Engineer: The site is on an N-terminal domain-containing protein from Elizabethkingia, and it mixes aromatic rings, charged side chains and exposed backbone. How does a nanobody cover the greasy parts while satisfying polar groups that lose their water?

The target, possibly a single domain, is: MEISEKRKVLINLSEQARTIREEQSLDCTINSILISEFYQNAENTTFKTFWDWKKEGYKIIKGSKAFLIWGKKREAQKHNENAEEPEEYKFFPICFLFSNAQVEPSKNKKNADTDLQTAEV

The starting nanobody is: EVQLVESGGGVVQPGGSLRLSCAASGFSLDYVALLWYRQAAGIERELIATIDSDGYTIYVDSVKGRFTISRDNSENTMYLQMNSLRAEDTGLYYCARQGDDDYDYDYWGQGTLVTVSS

Co-folded model of the target and the binder:
Amino acid sequence: MEISEKRKVLINLSEQARTIREEQSLDCTINSILISEFYQNAENTTFKTFWDWKKEGYKIIKGSKAFLIWGKKREAQKHNENAEEPEEYKFFPICFLFSNAQVEPSKNKKNADTDLQTAEV
Amino acid sequence: EVQLVESGGGVVQPGGSLRLSCAASGFSLDYVALLWYRQAAGIERELIATIDSDGYTIYVDSVKGRFTISRDNSENTMYLQMNSLRAEDTGLYYCARQGDDDYDYDYWGQGTLVTVSS
Repeated sequence: MEISEKRKVLINLSEQARTIREEQSLDCTINSILISEFYQNAENTTFKTFWDWKKEGYKIIKGSKAFLIWGKKREAQKHNENAEEPEEYKFFPICFLFSNAQVEPSKNKKNADTDLQTAEV
Repeated sequence: EVQLVESGGGVVQPGGSLRLSCAASGFSLDYVALLWYRQAAGIERELIATIDSDGYTIYVDSVKGRFTISRDNSENTMYLQMNSLRAEDTGLYYCARQGDDDYDYDYWGQGTLVTVSS
């Protein structure tokens, strides 16, 4: 129905990223330009999803605002036995990234880091 | 661990309604797209509806206007309201969570059976 404010912002940044890519003849994805041109700075250098941070033993600090990129394209051709042509739709969900400045070790990560530090001189 | 459990399937007459639920655990719904698929006997599992984290929804034409996908992030649950059911809607319905990137796998439930019979 209506496009969310987050989606509108991401669309606008993506149009700017597309312009940058064309003007600089870059051979990279829109997502990479979003990160390098709009999100990355001295404090925010590594960006991963919530799940990826959790897999690495980190948790997101409460109140953190995500950095938005485009997620995996979704498309389907629905088989319709009565249709002459297949149904098709395309969709890009919003993907939420969190930076290294927005995470802290979880209990399991803290224990693992402590073990490594204990073993090293 | 990521888990998705579907419920609410059953036998219903044509024109009837069912509401499917998808209970999620092991992840927050706040940051992911959620999907409903269905699989009729002898055909591939097909995507029928998607709801993004921001509430943006997309449906295939065959269910548009009859099915409504929704999510309740406070209950960590997604729903599919199915109205005006037809015999061709019979199948096993799966909820799914989109993987984190292009090469991550979607996560799937075990499915709940919907039978529309006269």

Analyst: The structures and binding effects here are all computed, and only experiments could confirm them. Numbering is sequential along each chain. Each variant is built on the reference, the best design so far.

Engineer: Will D54T+D100E let the binder engage the target more strongly?

Analyst: No, less strongly, the predictions say. Binder Asp54 in CDR2 hydrogen-bonds to target Ser4 and forms a salt bridge with Arg7, while CDR3's Asp100 hydrogen-bonds to target Thr49 and rests against Trp51. The variant has no reliable pose; losing the salt bridge may matter, but either mutation could be responsible.

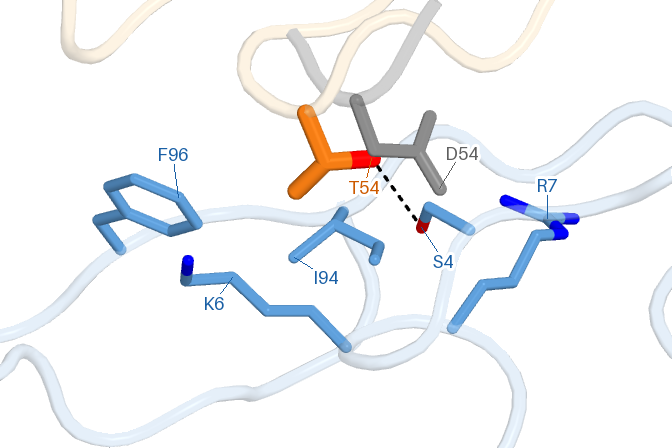
D54T, with the old side chain gray, the new one orange, and target residues including Ser4 and Arg7 blue. Each close-up shows one of several predicted models, with close polar atoms joined by dashes; the discussion ignores those that don't recur across predictions.

Engineer: Would A33V help or hurt the interaction?

Analyst: It is predicted to hurt. Ala33 in CDR1 just grazes target Pro93. Branched valine may not fit there, though its placement is too uncertain to tell.

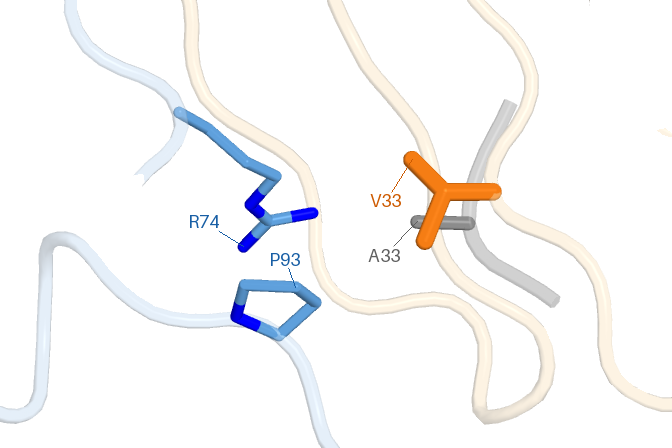
A33V beside target Arg74 and Pro93.

Engineer: Would R97E likely compromise the binder's hold?

Analyst: Yes, a weaker hold is expected. Arg97 in CDR3 only brushes target Trp51, and the charge-reversed variant cannot be placed reliably. So faint a contact doesn't explain the loss.

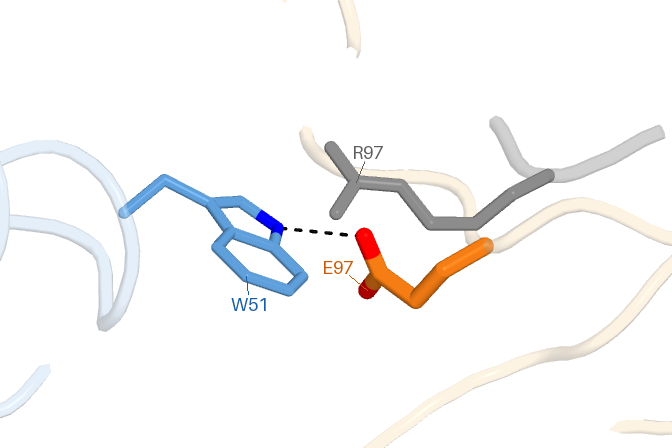
R97E with target Trp51.

Engineer: Will D54T+Y56W strengthen engagement?

Analyst: No, predicted binding is far weaker. Both CDR2 residues meet target Arg7, Asp54 through its charge and Tyr56 through packing. No dependable pose emerges, perhaps because removing the charge and enlarging the ring disturbs that arginine's surroundings.

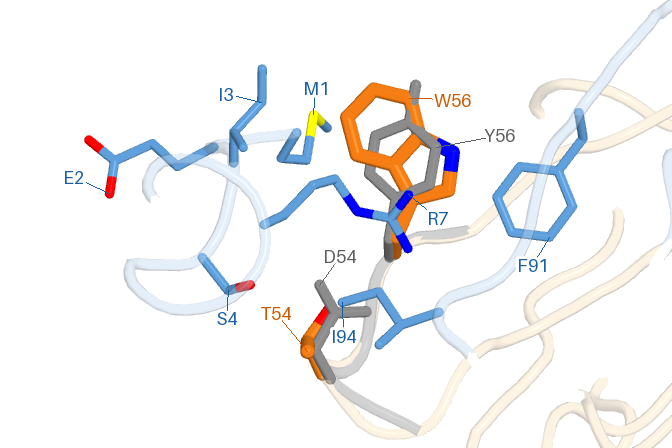
D54T+Y56W laid onto the reference pose, near target Ser4, Arg7 and Phe91.

Engineer: Would L35Y+S53D help or hurt?

Analyst: Hurt, by prediction. Leu35 in CDR1 skims target Arg74, and Ser53 in CDR2 lies against target Phe96. The new contacts are uncertain. A carboxylate beside that nonpolar ring could be costly, but the mutations aren't separated.

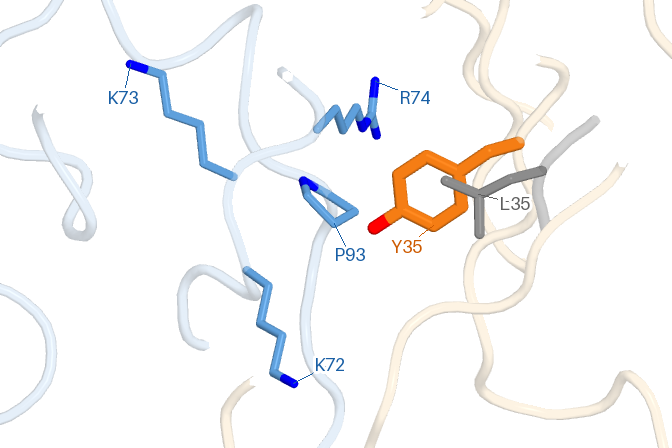
L35Y near target Lys72, Arg74 and Pro93.

Engineer: Is D100G likely to compromise the hold?

Analyst: Yes, the modelled hold weakens, and the pose becomes doubtful. Glycine removes the side chain that meets target Thr49 and Trp51. Those contacts may outweigh any repulsion between binder Asp100 and the target's nearby Asp52.

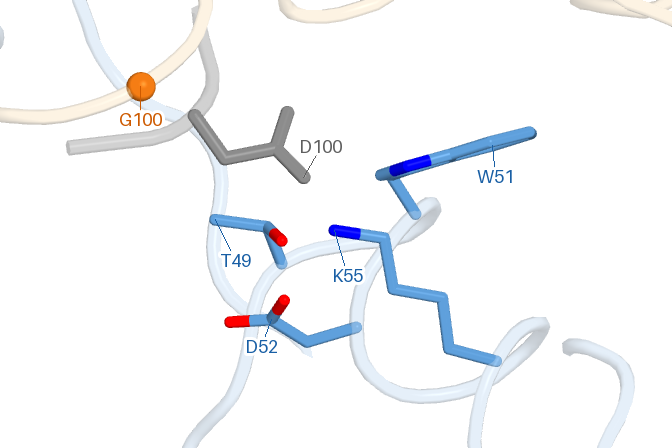
D100G laid onto the reference pose, with target Thr49, Trp51 and Asp52.

Engineer: Will V32Y+D104G let the binder engage more strongly?

Analyst: Yes, more strongly in the prediction, so this becomes the reference. Neither original residue has a steady target contact. Now Tyr32 in CDR1 brushes target Trp51, and the backbone of CDR3's Gly104 hydrogen-bonds to target Lys72. Binder Asp102 also gains a hydrogen bond to target Asn31 and packing against Gly71, while binder Tyr31, Leu47 and Asp54 lose their respective packing against target Phe50, Ala76 and Ile94. Glycine may let the loop settle differently, though neither mutation can take sole credit.

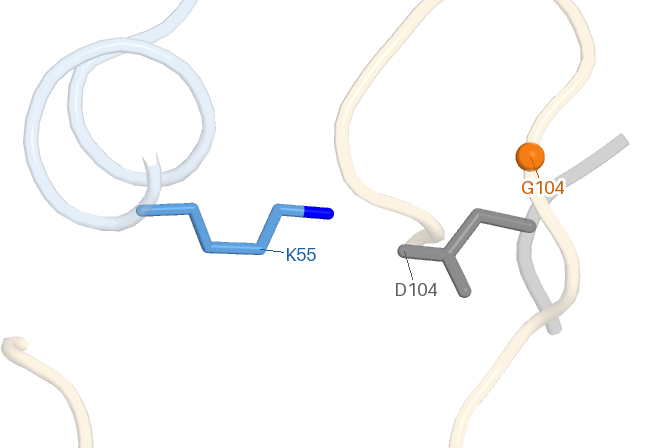
D104G with target Lys55.

Engineer: Does L35Y+D102Q help or hurt?

Analyst: It is computed to help, and both mutations carry forward. Binder Leu35 already leans on target Arg74 in the reference; tyrosine keeps that packing and adds a hydrogen bond. Binder position 102 trades its contacts with target Asn31 and Gly71 for a bond between its backbone and that of target Lys72, and binder Ala33 loses packing against target Pro93. Tyrosine is evidently tolerated here, which casts suspicion on S53D in the earlier pair, although the background differs.

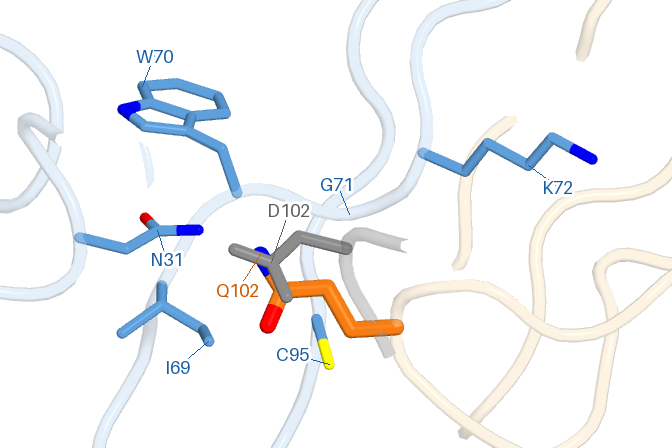
D102Q among target Asn31, Gly71 and Lys72.

Engineer: Would Y35R+T50S likely loosen the hold?

Analyst: Yes, the predicted loss is large, with no trustworthy pose. Binder Tyr35 bonds to target Arg74, and CDR2's Thr50 sits against target Phe91. Arginine would bring like charges together, and serine removes a methyl group, so either could contribute.

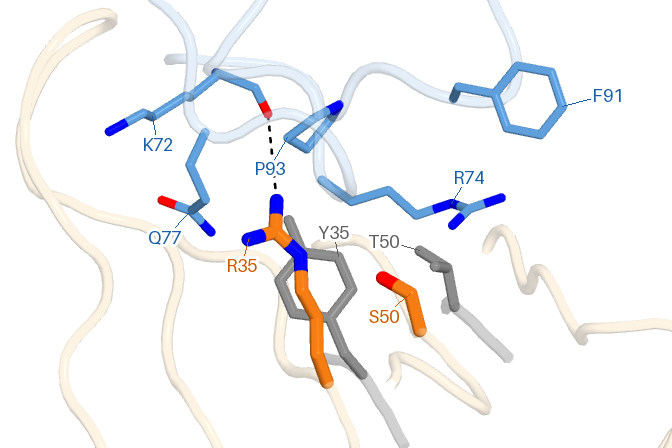
Y35R+T50S near target Arg74 and Phe91.

Engineer: Will D52E+S53D give stronger engagement?

Analyst: No, it is expected to be much weaker. Binder Asp52 in CDR2 pairs with target Arg7, packs against Phe91 and Pro93, and hydrogen-bonds to the Ile94 backbone. The new arrangement is unresolved, but glutamate may be too long for that niche, and S53D again puts charge by target Phe96.

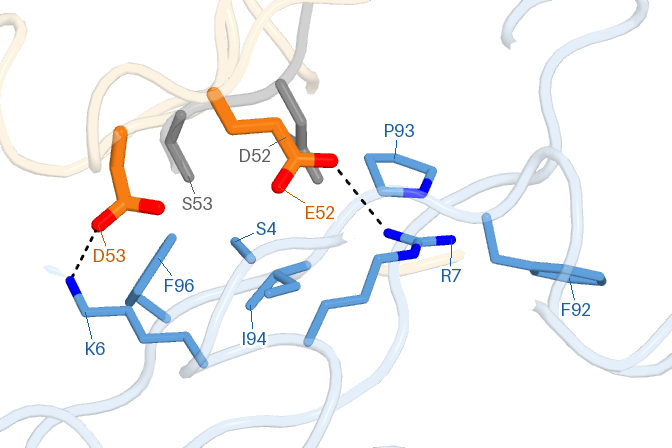
D52E+S53D with target Arg7, Pro93, Ile94 and Phe96.

Engineer: Would G26Y+G104L help or hurt?

Analyst: Hurt, as modelled. Position 26 in CDR1 goes from no steady contact to grazing target Trp51. Binder position 104 loses its light touch on target Lys72, and binder Gln102 loses its backbone bond to that lysine. Leucine may restrict a loop shape that glycine allows, but its effect isn't isolated.

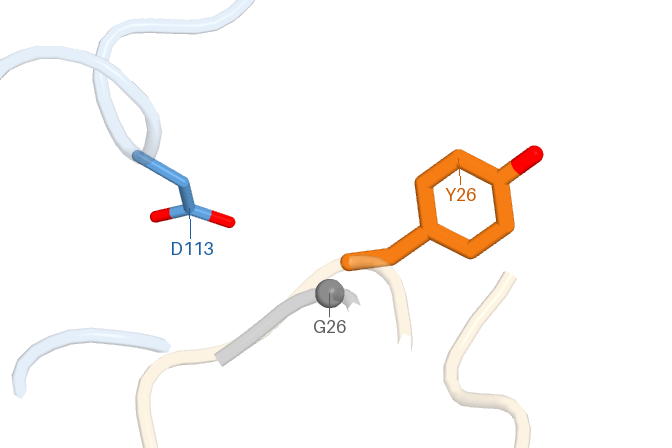
G26Y with target Asp113.

Engineer: Would D100I compromise the hold?

Analyst: Yes, severely, by prediction. Binder Asp100 rests on target Trp51, and isoleucine yields no convincing pose. Since glycine also loses here, a short polar side chain may suit the loop, even beside an aromatic ring.

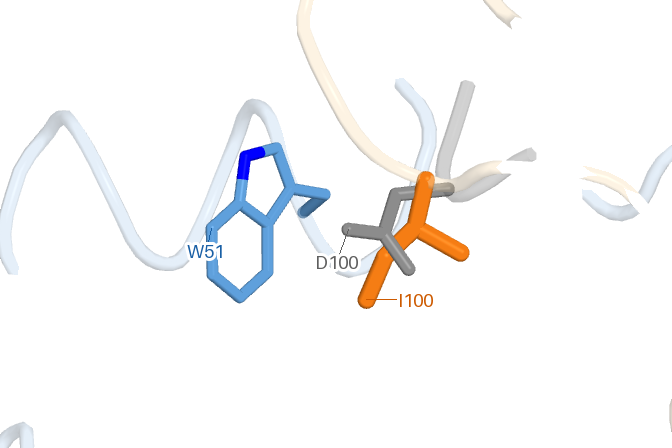
D100I laid onto the reference pose beside target Trp51.

Engineer: Will D52E+Q102P make the binder engage more strongly?

Analyst: No, far less strongly in the prediction, and its placement is unclear. Lengthening binder Asp52 again risks its bonds to target Arg7 and Ile94. Proline constrains the backbone and lacks an amide hydrogen, which could break binder Gln102's bond to target Lys72.

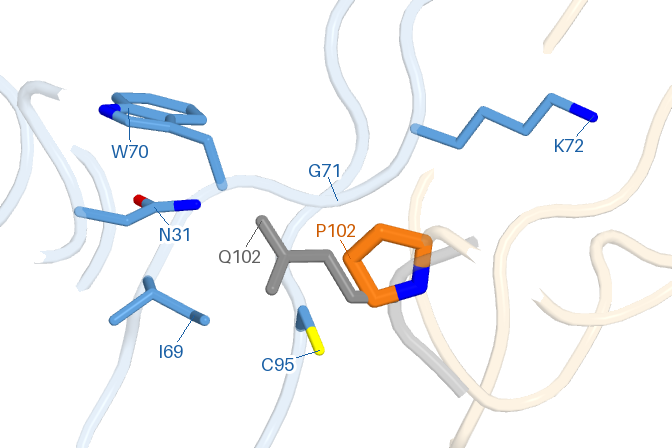
Q102P laid onto the reference pose, near target Asn31, Gly71 and Lys72.

Engineer: Would D101G help or hurt?

Analyst: Help, the predictions say, making this the reference. Asp101 in CDR3 sits near the target's Asp52, a like charge. Glycine lightly touches target Thr49, Gly71, Lys72 and Cys95, while binder Gln102 gains packing against target Asn31 and gives up its backbone bond to Lys72. Relief of repulsion is a plausible reason, as is a closer fit of the loop.

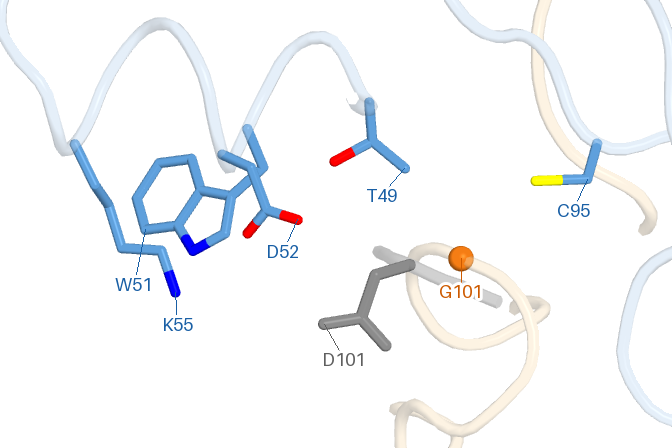
D101G near target Thr49, Asp52 and Cys95.

Engineer: Is D52V+S53M likely to compromise the hold?

Analyst: Yes, a much weaker hold is expected, without a settled pose. Valine's side chain cannot reproduce binder Asp52's bonds to target Arg7 and the Ile94 backbone. Methionine may also crowd target Phe96, where serine fits.

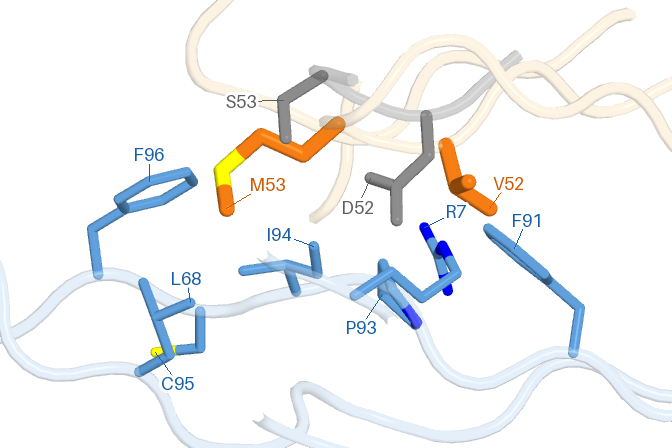
D52V+S53M laid onto the reference pose, with target Arg7, Ile94 and Phe96.

Engineer: Will Q102Y+D106K strengthen engagement?

Analyst: No, computed binding is far weaker. Binder Gln102 hydrogen-bonds to target Asn31 and packs against it and Ile69; tyrosine instead lies against target Gly71 and Lys72. CDR3's Asp106 forms a salt bridge with target Arg74, whereas lysine merely brushes Lys73 and Arg74, both positive. Binder Thr50 and Asp52 also leave target Phe91 and meet Arg74, suggesting a wider shift that either mutation could cause.

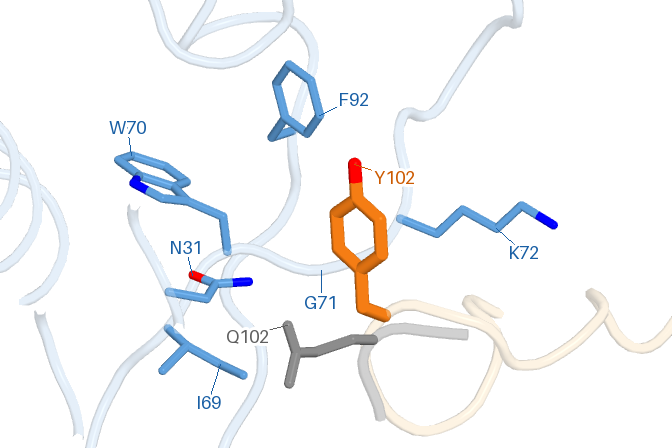
Q102Y among target Asn31, Ile69, Gly71 and Lys72.

Engineer: Would G101V+Q102Y help or hurt?

Analyst: It is predicted to hurt greatly. Valine presses against target Gly71 and Cys95, which glycine only grazes, and tyrosine leaves target Asn31 and Ile69 for Leu97. Binder Gln98 loses its bond to the target's Ile94 backbone, and binder Asp52 its packing against target Arg7. The added bulk may displace the loop.

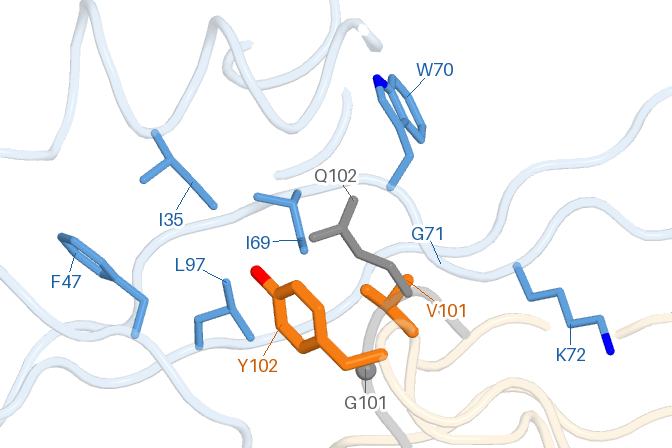
G101V+Q102Y with the old binder laid onto the new pose, near target Ile69, Gly71 and Leu97.

Engineer: Which design is best overall?

Analyst: The one carrying V32Y+L35Y+D101G+D102Q+D104G. It ranks far above the start in the predictions, with a confidently modelled interface.

Its sequence is: EVQLVESGGGVVQPGGSLRLSCAASGFSLDYYALYWYRQAAGIERELIATIDSDGYTIYVDSVKGRFTISRDNSENTMYLQMNSLRAEDTGLYYCARQGDGQYGYDYWGQGTLVTVSS

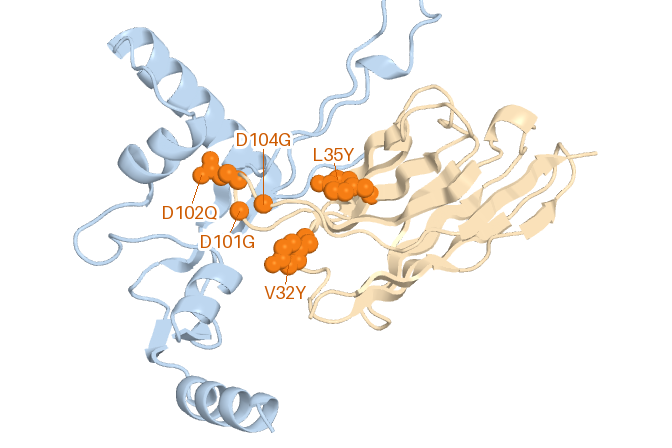
The final complex, with the target pale blue, the binder pale orange and side chains that differ from the start as orange spheres.

Engineer: What does this target want from a binder?

Analyst: The predictions favor aspartates at binder positions 52 and 54 for target Arg7, and at 106 for target Arg74. Around them, binder Tyr35, Thr50, Tyr56 and Ile58 cover target Phe91, while binder Tyr31 and a small, neutral Ser53 meet target Phe96. In CDR3 they favor Gln98 bonding to the target's Ile94 backbone, Asp100 against target Trp51, Gln102 bonding to target Asn31, and glycines at 101 and 104.

They disfavor bulk at binder positions 33, 101, 102 and 104, replacing Asp100 or the CDR2 aspartates, an acid at 53, 97 or 101, and positive charge facing target Arg74. The evidence is most direct at 33, 97, 100 and 101, where mutations stand alone; the rest is inferred from pairs and modelled contacts.